# Exploring substitutions in a minibinder for a pentapeptide repeat protein

The target is a bacterial pentapeptide repeat-containing protein.

Target sequence: MPSPRALTKDEVVDMVRRGESLDGADLRGTDLSGIDLAGRSLRHAKLGEALLVRANLSGTDLSGASLWHADLKYADLSGANLEDADLDFCDLEGVTLKGARIRKTTFPLRRVAMSDVMASVQTGRRLTVNEDDGDEEDPI

Starting binder sequence: MIDPEEDRELARRYEEKLDRLAGELFALKEAGASREERLKVAVKIDNAMWQVSKSDLLTRETKRALRAKFRPVHDAIYADLRFRVEQ

Backbone model:
């Protein structure tokens, strides 16, 4: 049954306990920090603006998921399937991607270097986010 | 706790800046400007959106409103800017 609002953390936990699918789930803006979703399927999930700080997403199937503007600081994405996932504008500070599948994954334009992403996939090295905006000529 | 007056004032300043930058980008497109010229404006839009997201002075509700208003502009600049793994 579709919800008119994004699911809460408690609802997600309950769905996991009952073995219900999270594919296509609406989790936009939900605070899922620290959640353990290791190995779960969230294909095409809507995770825009979700808080996933220190979440365990290892081995998670996130293919086609939208994580636009999600806060993923220090999340574990080791072994995750991120094919076709949209991680643009994500805060990826401290994220590890060891063994993740990143074919067709969209990464934040100026905040993580592709070389760092590839190093993390290969070794598990944690990502560092570039906060430098360069020569700002029109400050707020 | 975020000061509501500061939240509203800062939101107004970001909205004004983003409206101006969106207008600049539209004018460049109408003029047939090069990709390089459009990218300079696109980078400023991207930087402003990042600053909104990282602000400790804006409520989550205000951040969502700003993102919603400027998402079409932001999506348009990403036709040429997306960093996408091809292999």
């Amino acid at each position: 049954m579709p919800s008119p609002r994004a699911l809460t953390k408690d609802e997600v936990v309950d769905m996991v306990r009952r073995g219900e699918s999270l594919d296509g789930a609406d989790l936009r803006g939900t605070d899922l920090s620290g959640i353990d979703l290791a190995g779960r399927s969230l294909r095409h999930a809507k995770l825009g603006e979700a808080l996933l700080v220190r979440a365990n997403l290892s081995g998670t199937d996130l293919s086609g998921a939208s994580l636009w503007h999600a806060d993923l600081k220090y999340a574990d994405l080791s072994g995750a399937n991120l094919e076709d996932a949209d991680l643009d504008f994500c805060d990826l500070e401290g994220v590890t991607l060891k063994g993740a599948r990143i074919r067709k994954t969209t990464f934040p334009l100026r905040r993580v270097a592709m070389s760092d992403v590839m190093a993390s996939v290969q070794t598990g090295r944690r990502l560092t986010v570039n906060e430098d905006d360069g020569d700002e000529e029109d400050p707020i | 706790m975020i000061d509501p007056e500061e939240d509203r004032e800062l939101a107004r300043r970001y909205e004004e800046k983003l409206d101006r930058l969106a207008g600049e980008l539209f004018a460049l497109k109408e003029a047939g400007a090069s990709r390089e010229e459009r990218l300079k404006v696109a980078v400023k839009i991207d930087n402003a959106m990042w600053q909104v997201s990282k602000s400790d002075l804006l409520t989550r509700e205000t951040k969502r409103a700003l993102r919603a208003k400027f998402r079409p502009v932001h999506d348009a600049i990403y036709a040429d800017l997306r960093f996408r793994v091809e292999q």

All structures and binding effects described here are computed, and none has been measured.

## R64E

What happens when Arg64, in the binder's third helix, becomes a glutamate?

Prediction: The variant is expected to be a weaker binder, so the starting sequence remains the working design. Arg64 hydrogen-bonds to the backbone of target Gly29 and lies against target Glu49. A glutamate would put one negative charge beside another, which plausibly explains the result. The variant cannot be placed reliably on the target, so its own contacts are unknown.

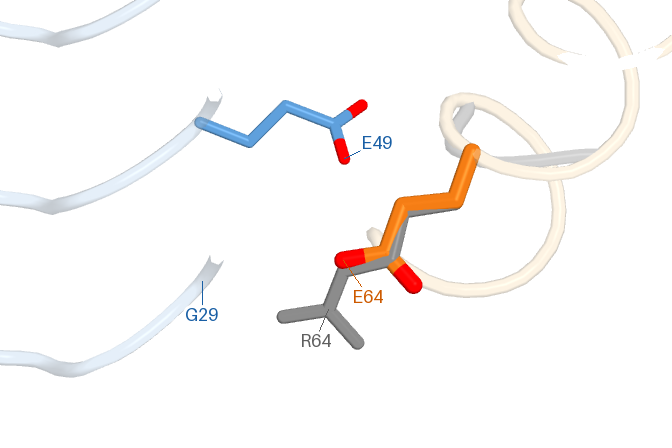
R64E near target Gly29 and Glu49, with the variant overlaid on the earlier pose, the old side chain gray, the new one orange and target residues blue. Here and below, any dashes link polar atoms that lie close in one sampled model; the text goes by what most predictions agree on, which may be fewer bonds.

## K17R

Does it matter whether lysine or arginine supplies the positive charge at position 17, in the binder's first helix?

Prediction: Predicted binding is greatly improved with arginine, and K17R enters the working design. Both residues hydrogen-bond to the backbone of target Asp138 and touch Ile140, but the salt bridge moves from target Glu136 to Glu137. Binder Arg20 also switches to Glu137, leaving Asp138, and binder Lys44 settles against the same glutamate. Arginine's longer reach and broad charged tip may help organize this cluster on the target's acidic tail.

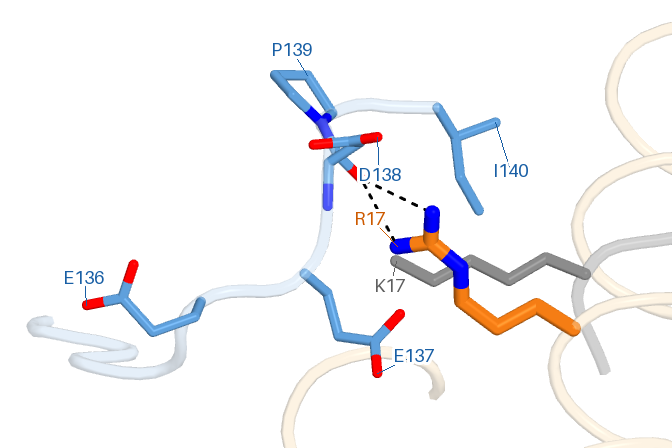
K17R beside the target stretch from Glu136 to Ile140.

## L81W

How does the design respond to a bulky tryptophan in place of Leu81, in the binder's third helix?

Prediction: The modelled interface deteriorates sharply, and Leu81 stays. Leucine only grazes target Leu109, and tryptophan makes similarly faint contact with target Arg110. Some contacts appear elsewhere, but binder Leu39 loses target Leu109, and binder His74 loses a hydrogen bond to target Asp88. The large ring may disturb the surrounding fit without finding a useful surface of its own.

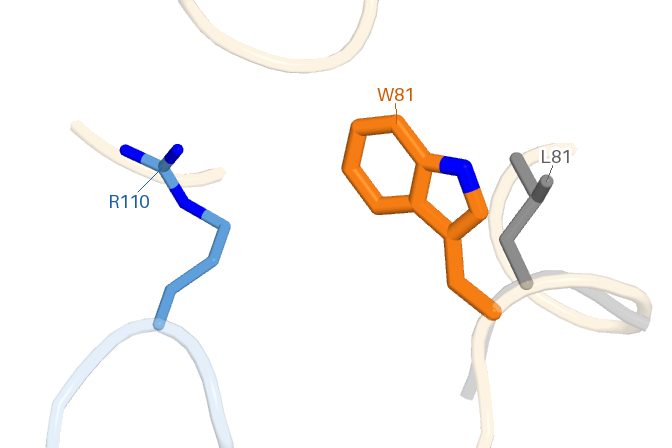
L81W with target Arg110.

## R67F

What follows if Arg67, in the binder's third helix, trades its charge for a phenylalanine ring?

Prediction: The predicted effect is strongly negative, and the variant is set aside. Arg67 rests against target Glu49, Trp68 and His69, forming a salt bridge with the glutamate and a hydrogen bond with the histidine. Phenylalanine still meets Trp68 and His69 but can form neither polar link. Covering the aromatic residues alone appears insufficient here.

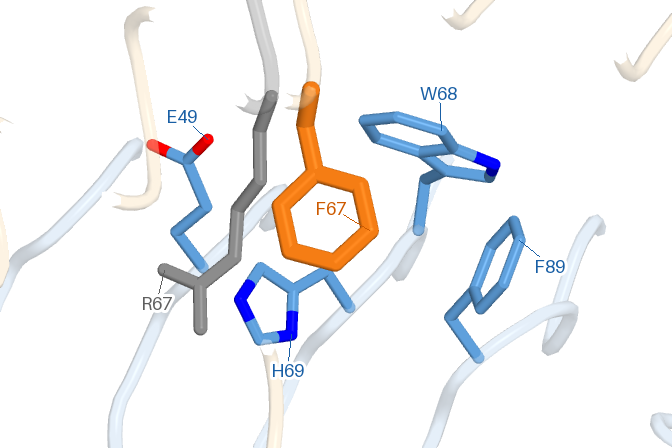
R67F among target Glu49, Trp68, His69 and Phe89.

## W50Y

Trp50 sits in the binder's second helix. What does a tyrosine do there?

Prediction: Predicted binding is reduced, so the working design keeps tryptophan. Its double ring spreads over target Asp91, Arg111, Val129 and Glu131 and donates a hydrogen bond to Glu131. Tyrosine preserves that bond and the Arg111 contact but no longer reaches Asp91 or Val129, suggesting that the breadth of the ring matters.

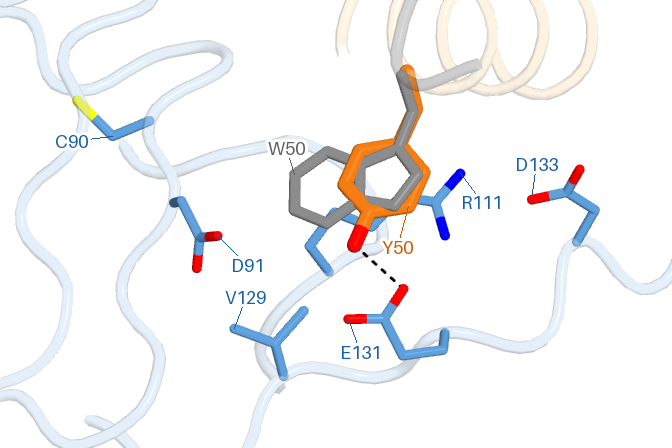
W50Y with target Asp91, Arg111, Val129 and Glu131.

## Y14V, R20H and R67S

What is the combined effect of Y14V and R20H in the binder's first helix and R67S in its third?

Prediction: This variant is expected to be a much weaker binder and is dropped. In the working design, Tyr14 touches target Ile140, Arg20 pairs with target Glu137, and Arg67 pairs with target Glu49. No dependable bound arrangement emerges for the variant. Removing positive charges that face acidic residues is a likely cost, although the individual effects cannot be separated.

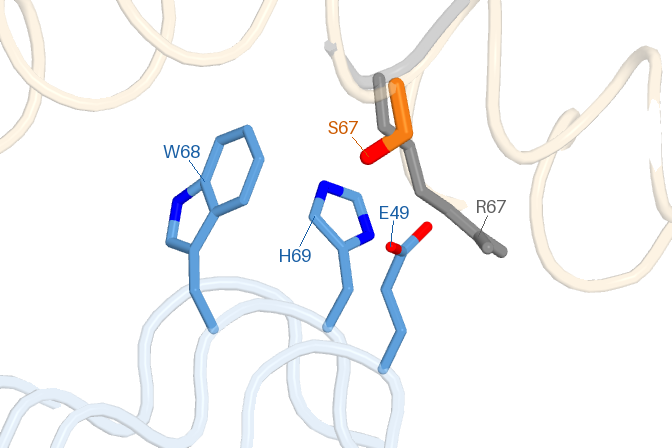
R67S near target Glu49, Trp68 and His69, with the variant overlaid on the earlier pose.

## F83N

Suppose Phe83, in the loop after the binder's third helix, becomes a small, polar asparagine. How does the design fare?

Prediction: The modelled interface improves, and F83N is carried forward. Phenylalanine lies against target Phe107, Val112, Ala113 and Met114. Asparagine gives up much of that contact but stays against Met114, keeps the backbone-to-backbone hydrogen bond with Phe107 and adds a hydrogen bond to the backbone of target Pro108. A polar partner for this stretch of backbone may be worth more than the lost nonpolar surface.

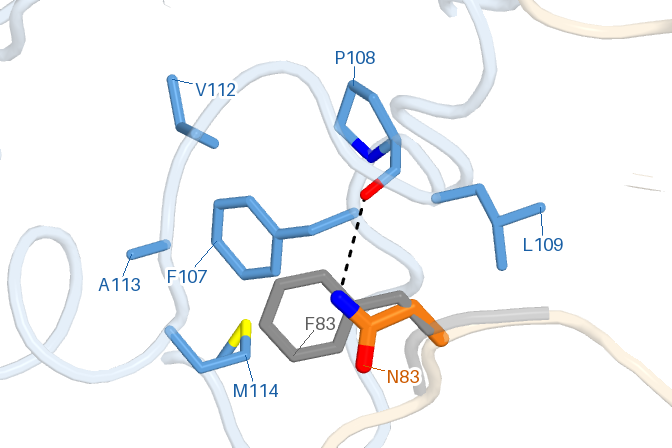
F83N alongside target Phe107, Pro108, Leu109 and Met114.

## Y78F

What comes of removing the hydroxyl from Tyr78, in the binder's third helix, to leave phenylalanine?

Prediction: Predicted binding is essentially unchanged, and tyrosine is retained. Tyr78 leans on target Phe89, whereas phenylalanine only brushes target Leu109. Neither the hydroxyl nor this particular contact with Phe89 seems decisive.

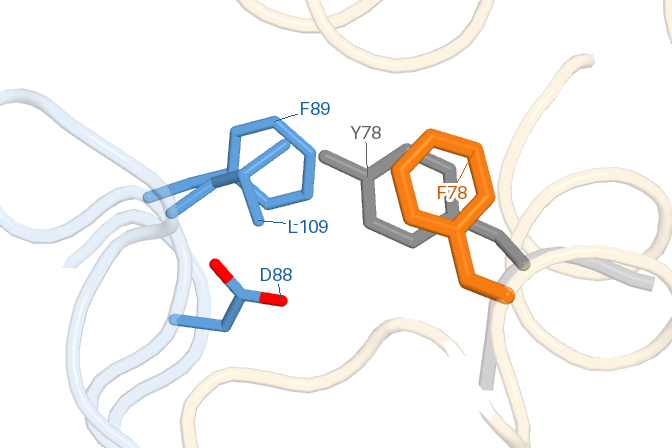
Y78F near target Asp88, Phe89 and Leu109.

## S53D

How does an aspartate compare with Ser53 in the binder's second helix?

Prediction: The predicted effect is about neutral, so Ser53 stays. Aspartate turns a marginal contact with target His69 into a hydrogen bond. Meanwhile, binder Arg67 loses its own bond to that histidine, and binder Arg64 no longer lies against target Glu49. The gain and the losses may simply cancel.

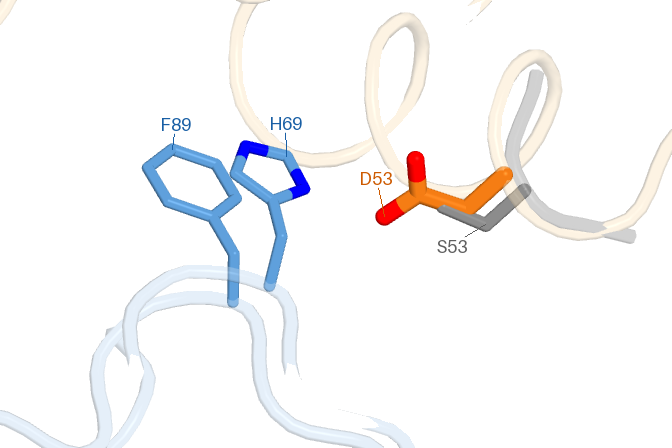
S53D with target His69 and Phe89.

## N47Y

What if a tyrosine replaces Asn47 in the binder's second helix?

Prediction: The modelled interface deteriorates, and the substitution is not adopted. Asn47 hydrogen-bonds to target Arg111 and the backbone of target Asp133, while tyrosine merely rests against Asp133. Nearby, binder Trp50 and Gln51 lose their hydrogen bonds to target Glu131 and Asp133, respectively. A compact amide probably fits this polar network better than a large ring does.

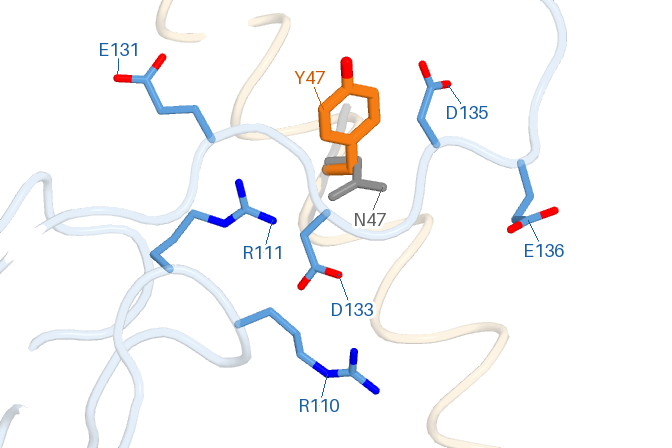
N47Y among target Arg110, Arg111, Glu131 and Asp133.

## W50Y with Asn83 present

With Asn83 now in the working design, what is the effect of changing binder Trp50 to tyrosine?

Prediction: The predicted effect is again negative, and Trp50 remains. Tyrosine touches target Arg111 and Val129 and hydrogen-bonds to Glu131, but its ring covers neither Asp91 nor Glu131. Binder Lys54 also loses its salt bridge to target Asp91. The details differ from the earlier W50Y variant, yet both point to incomplete coverage by the smaller ring.

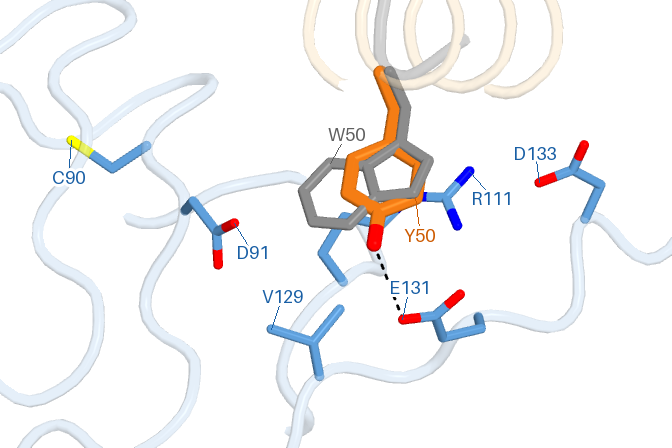
W50Y in the Asn83 design, with target Asp91, Arg111, Val129 and Glu131.

## L10E, Y14L and R60S

Where do L10E and Y14L in the binder's first helix, together with R60S in its third, leave the design?

Prediction: The variant is expected to bind more weakly, and none of its substitutions is kept. Originally, Tyr14 contacts target Ile140 and Leu10 skims it, while Arg60 bonds to the backbone of target Gly29 and lies against target Leu51. None of the replacements holds a lasting contact, and binder Arg17 loses much of its hold on the target's tail. Changes in either helix could be responsible.

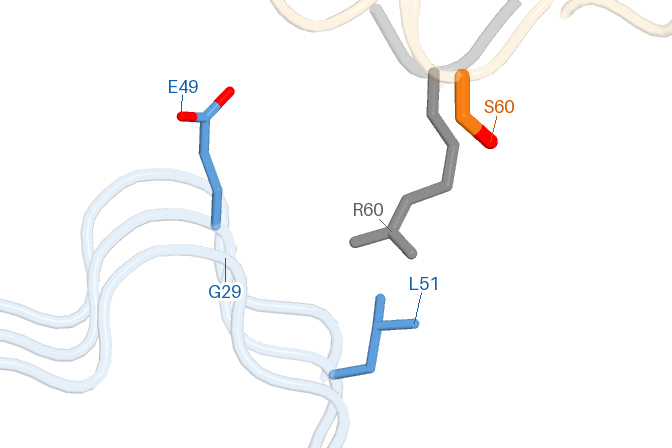
R60S near target Gly29, Glu49 and Leu51.

## R84K

Does exchanging Arg84 for lysine, in the binder's terminal loop, make a difference?

Prediction: Predicted binding stays about the same, and the working design keeps arginine. Lysine maintains the contact with target Lys104 but lacks the salt bridge to target Asp84. That bridge appears dispensable, at least while the binder's side chain remains positive.

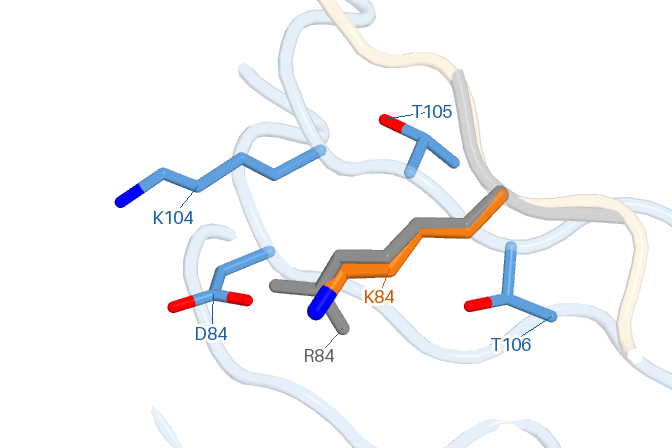
R84K beside target Asp84, Lys104, Thr105 and Thr106.

## R17F

What happens when phenylalanine takes the place of Arg17 in the binder's first helix?

Prediction: Predicted binding is reduced, so Arg17 is retained. The ring lies against target Glu137 and Pro139 but cannot reproduce arginine's salt bridge to Glu137 or its hydrogen bond to the Asp138 backbone. Binder Lys44 also loses its bridge to target Glu137. Taken with K17R, this suggests that the site favors both positive charge and arginine's particular geometry.

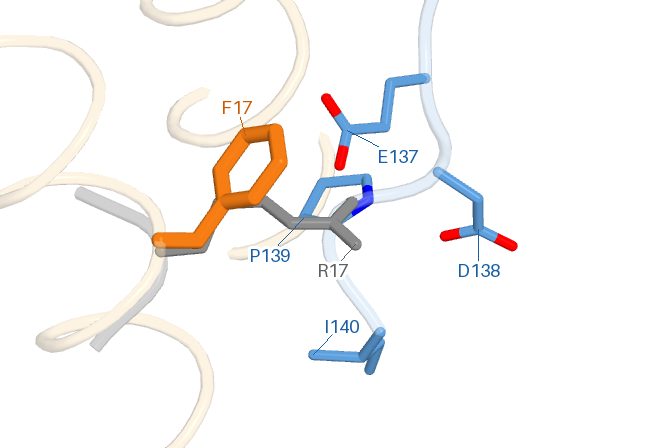
R17F with target Glu137, Asp138, Pro139 and Ile140.

## R84E

How does the binder's terminal loop respond when Arg84 becomes a glutamate?

Prediction: The predicted effect is large and negative, and the variant is discarded. The residue leaves target Asp84 and Lys104 and pairs with target Arg110 instead. Contacts shift elsewhere too, with binder Met49 losing target His69 and binder His74 losing its bond to target Asp88. Since lysine is tolerated without the original bridge, the likelier problem is the negative charge, which may be repelled by Asp84 and drawn toward Arg110.

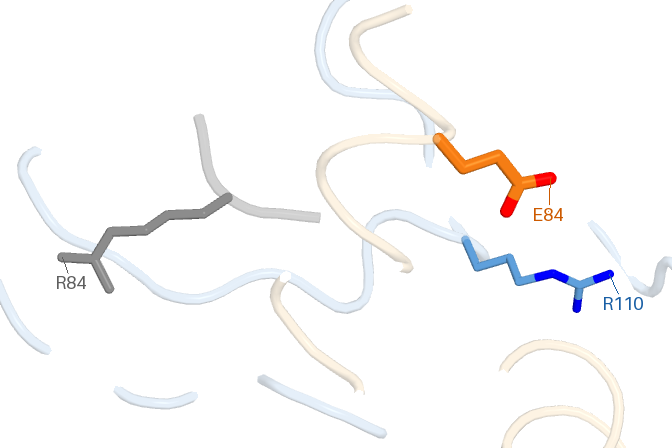
R84E near target Arg110, with the earlier binder overlaid on the new pose.

## R13K, W50Y and R60D

What results from combining R13K, W50Y and R60D, one in each binder helix?

Prediction: The modelled interface deteriorates markedly, leaving the working design as it is. Lys13 touches target Ile140 as arginine does. Tyr50 keeps target Arg111 and the hydrogen bond to Glu131 but covers less of the site, and Asp60 loses arginine's contacts with target Gly29 and Leu51. W50Y is unfavorable alone, so it probably contributes. R60D may add to the cost, but no variant isolates it.

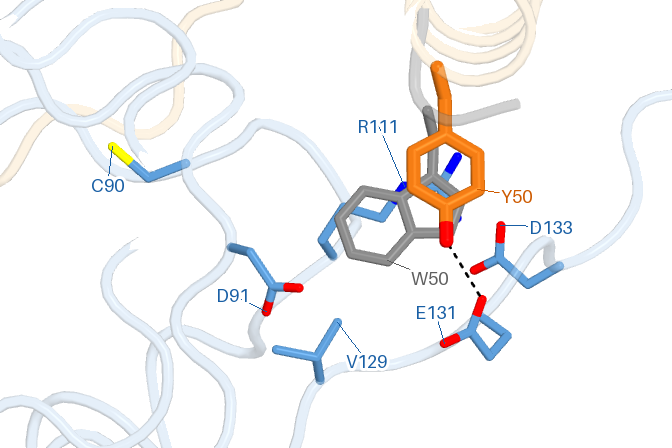
W50Y within the combined variant, with target Asp91, Arg111, Val129 and Glu131.

## A31R, D46E and H74F

How does the binder fare with A31R in its first helix, D46E in its second and H74F in its third?

Prediction: The variant is expected to be a stronger binder, and all three substitutions join the working design. Position 31 has no stable target contact before or after. Glu46 gives up aspartate's salt bridge to target Arg111 but reaches target Leu109 and hydrogen-bonds to the backbones of Leu109 and Arg110. It still touches target Phe89 and remains near the like-charged Asp88. Phe74 loses histidine's bond to Asp88 and scarcely meets Phe89. Glutamate's extra reach is a plausible source of the gain, though the result belongs to the set as a whole.

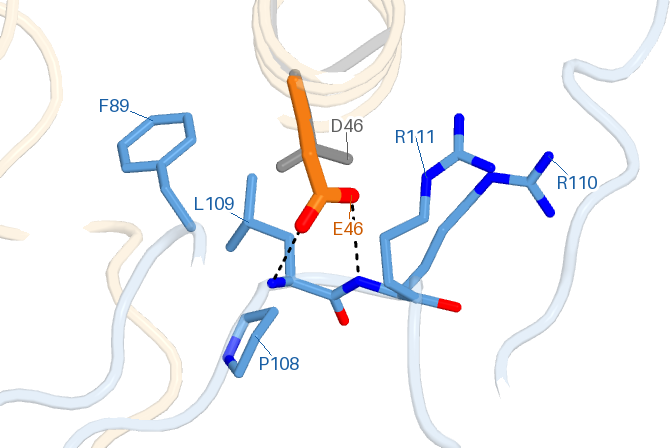
D46E beside target Phe89, Leu109, Arg110 and Arg111.

## F74Y

What does adding a hydroxyl to Phe74, making it tyrosine, do in the binder's third helix?

Prediction: The predicted effect is positive, and F74Y is kept. Where phenylalanine only grazes target Phe89, tyrosine nestles against target Trp68, Asp88 and Phe89 and hydrogen-bonds to Asp88. Binder Phe70 also gains contact with Trp68, although binder Arg82 loses its salt bridge to Asp88. Tyrosine seems to combine the hydrogen bonding of the original histidine with broader aromatic contact.

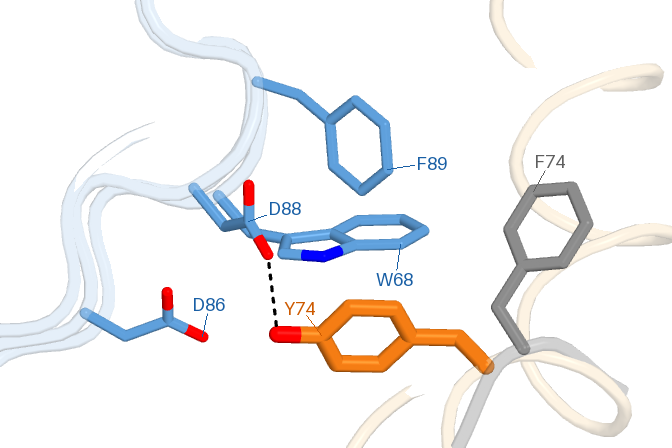
F74Y among target Trp68, Asp86, Asp88 and Phe89.

## The resulting design

The best design carries K17R, A31R, D46E, H74Y and F83N relative to the start. Its predicted binding is greatly improved, and its interface is modelled with confidence.

Final binder sequence: MIDPEEDRELARRYEERLDRLAGELFALKERGASREERLKVAVKIENAMWQVSKSDLLTRETKRALRAKFRPVYDAIYADLRNRVEQ

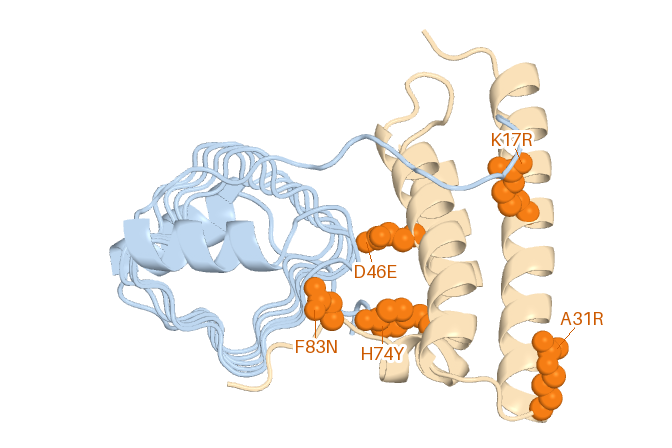
The whole final complex, with the target pale blue, the binder pale orange and side chains that differ from the start as orange spheres.

## What this target wants from a binder

The predictions favor positive side chains facing the target's acidic patches. At the tail around target Glu137, binder position 17 does better with arginine than with lysine or phenylalanine, and Arg20 and Lys44 share that partner. Around target Glu49, the favored binder residues are Arg64 and Arg67. Binder Arg60 may help too, although it changes only in combined variants.

In the middle of the interface, the models favor rings that also form hydrogen bonds: a broad tryptophan at binder position 50 and a tyrosine at 74. Beside them, a compact asparagine suits position 47. Polar side chains that reach the target's backbone from Pro108 to Arg110 also appear useful, as with binder Asn83 and, less certainly, Glu46.

The binder substitutions S53D, Y78F and R84K make little predicted difference. The predictions argue against negative charge at binder positions 64 and 84, bulky rings at 47 and 81, a smaller ring at 50, and trading the arginine at 17 or 67 for a purely nonpolar ring.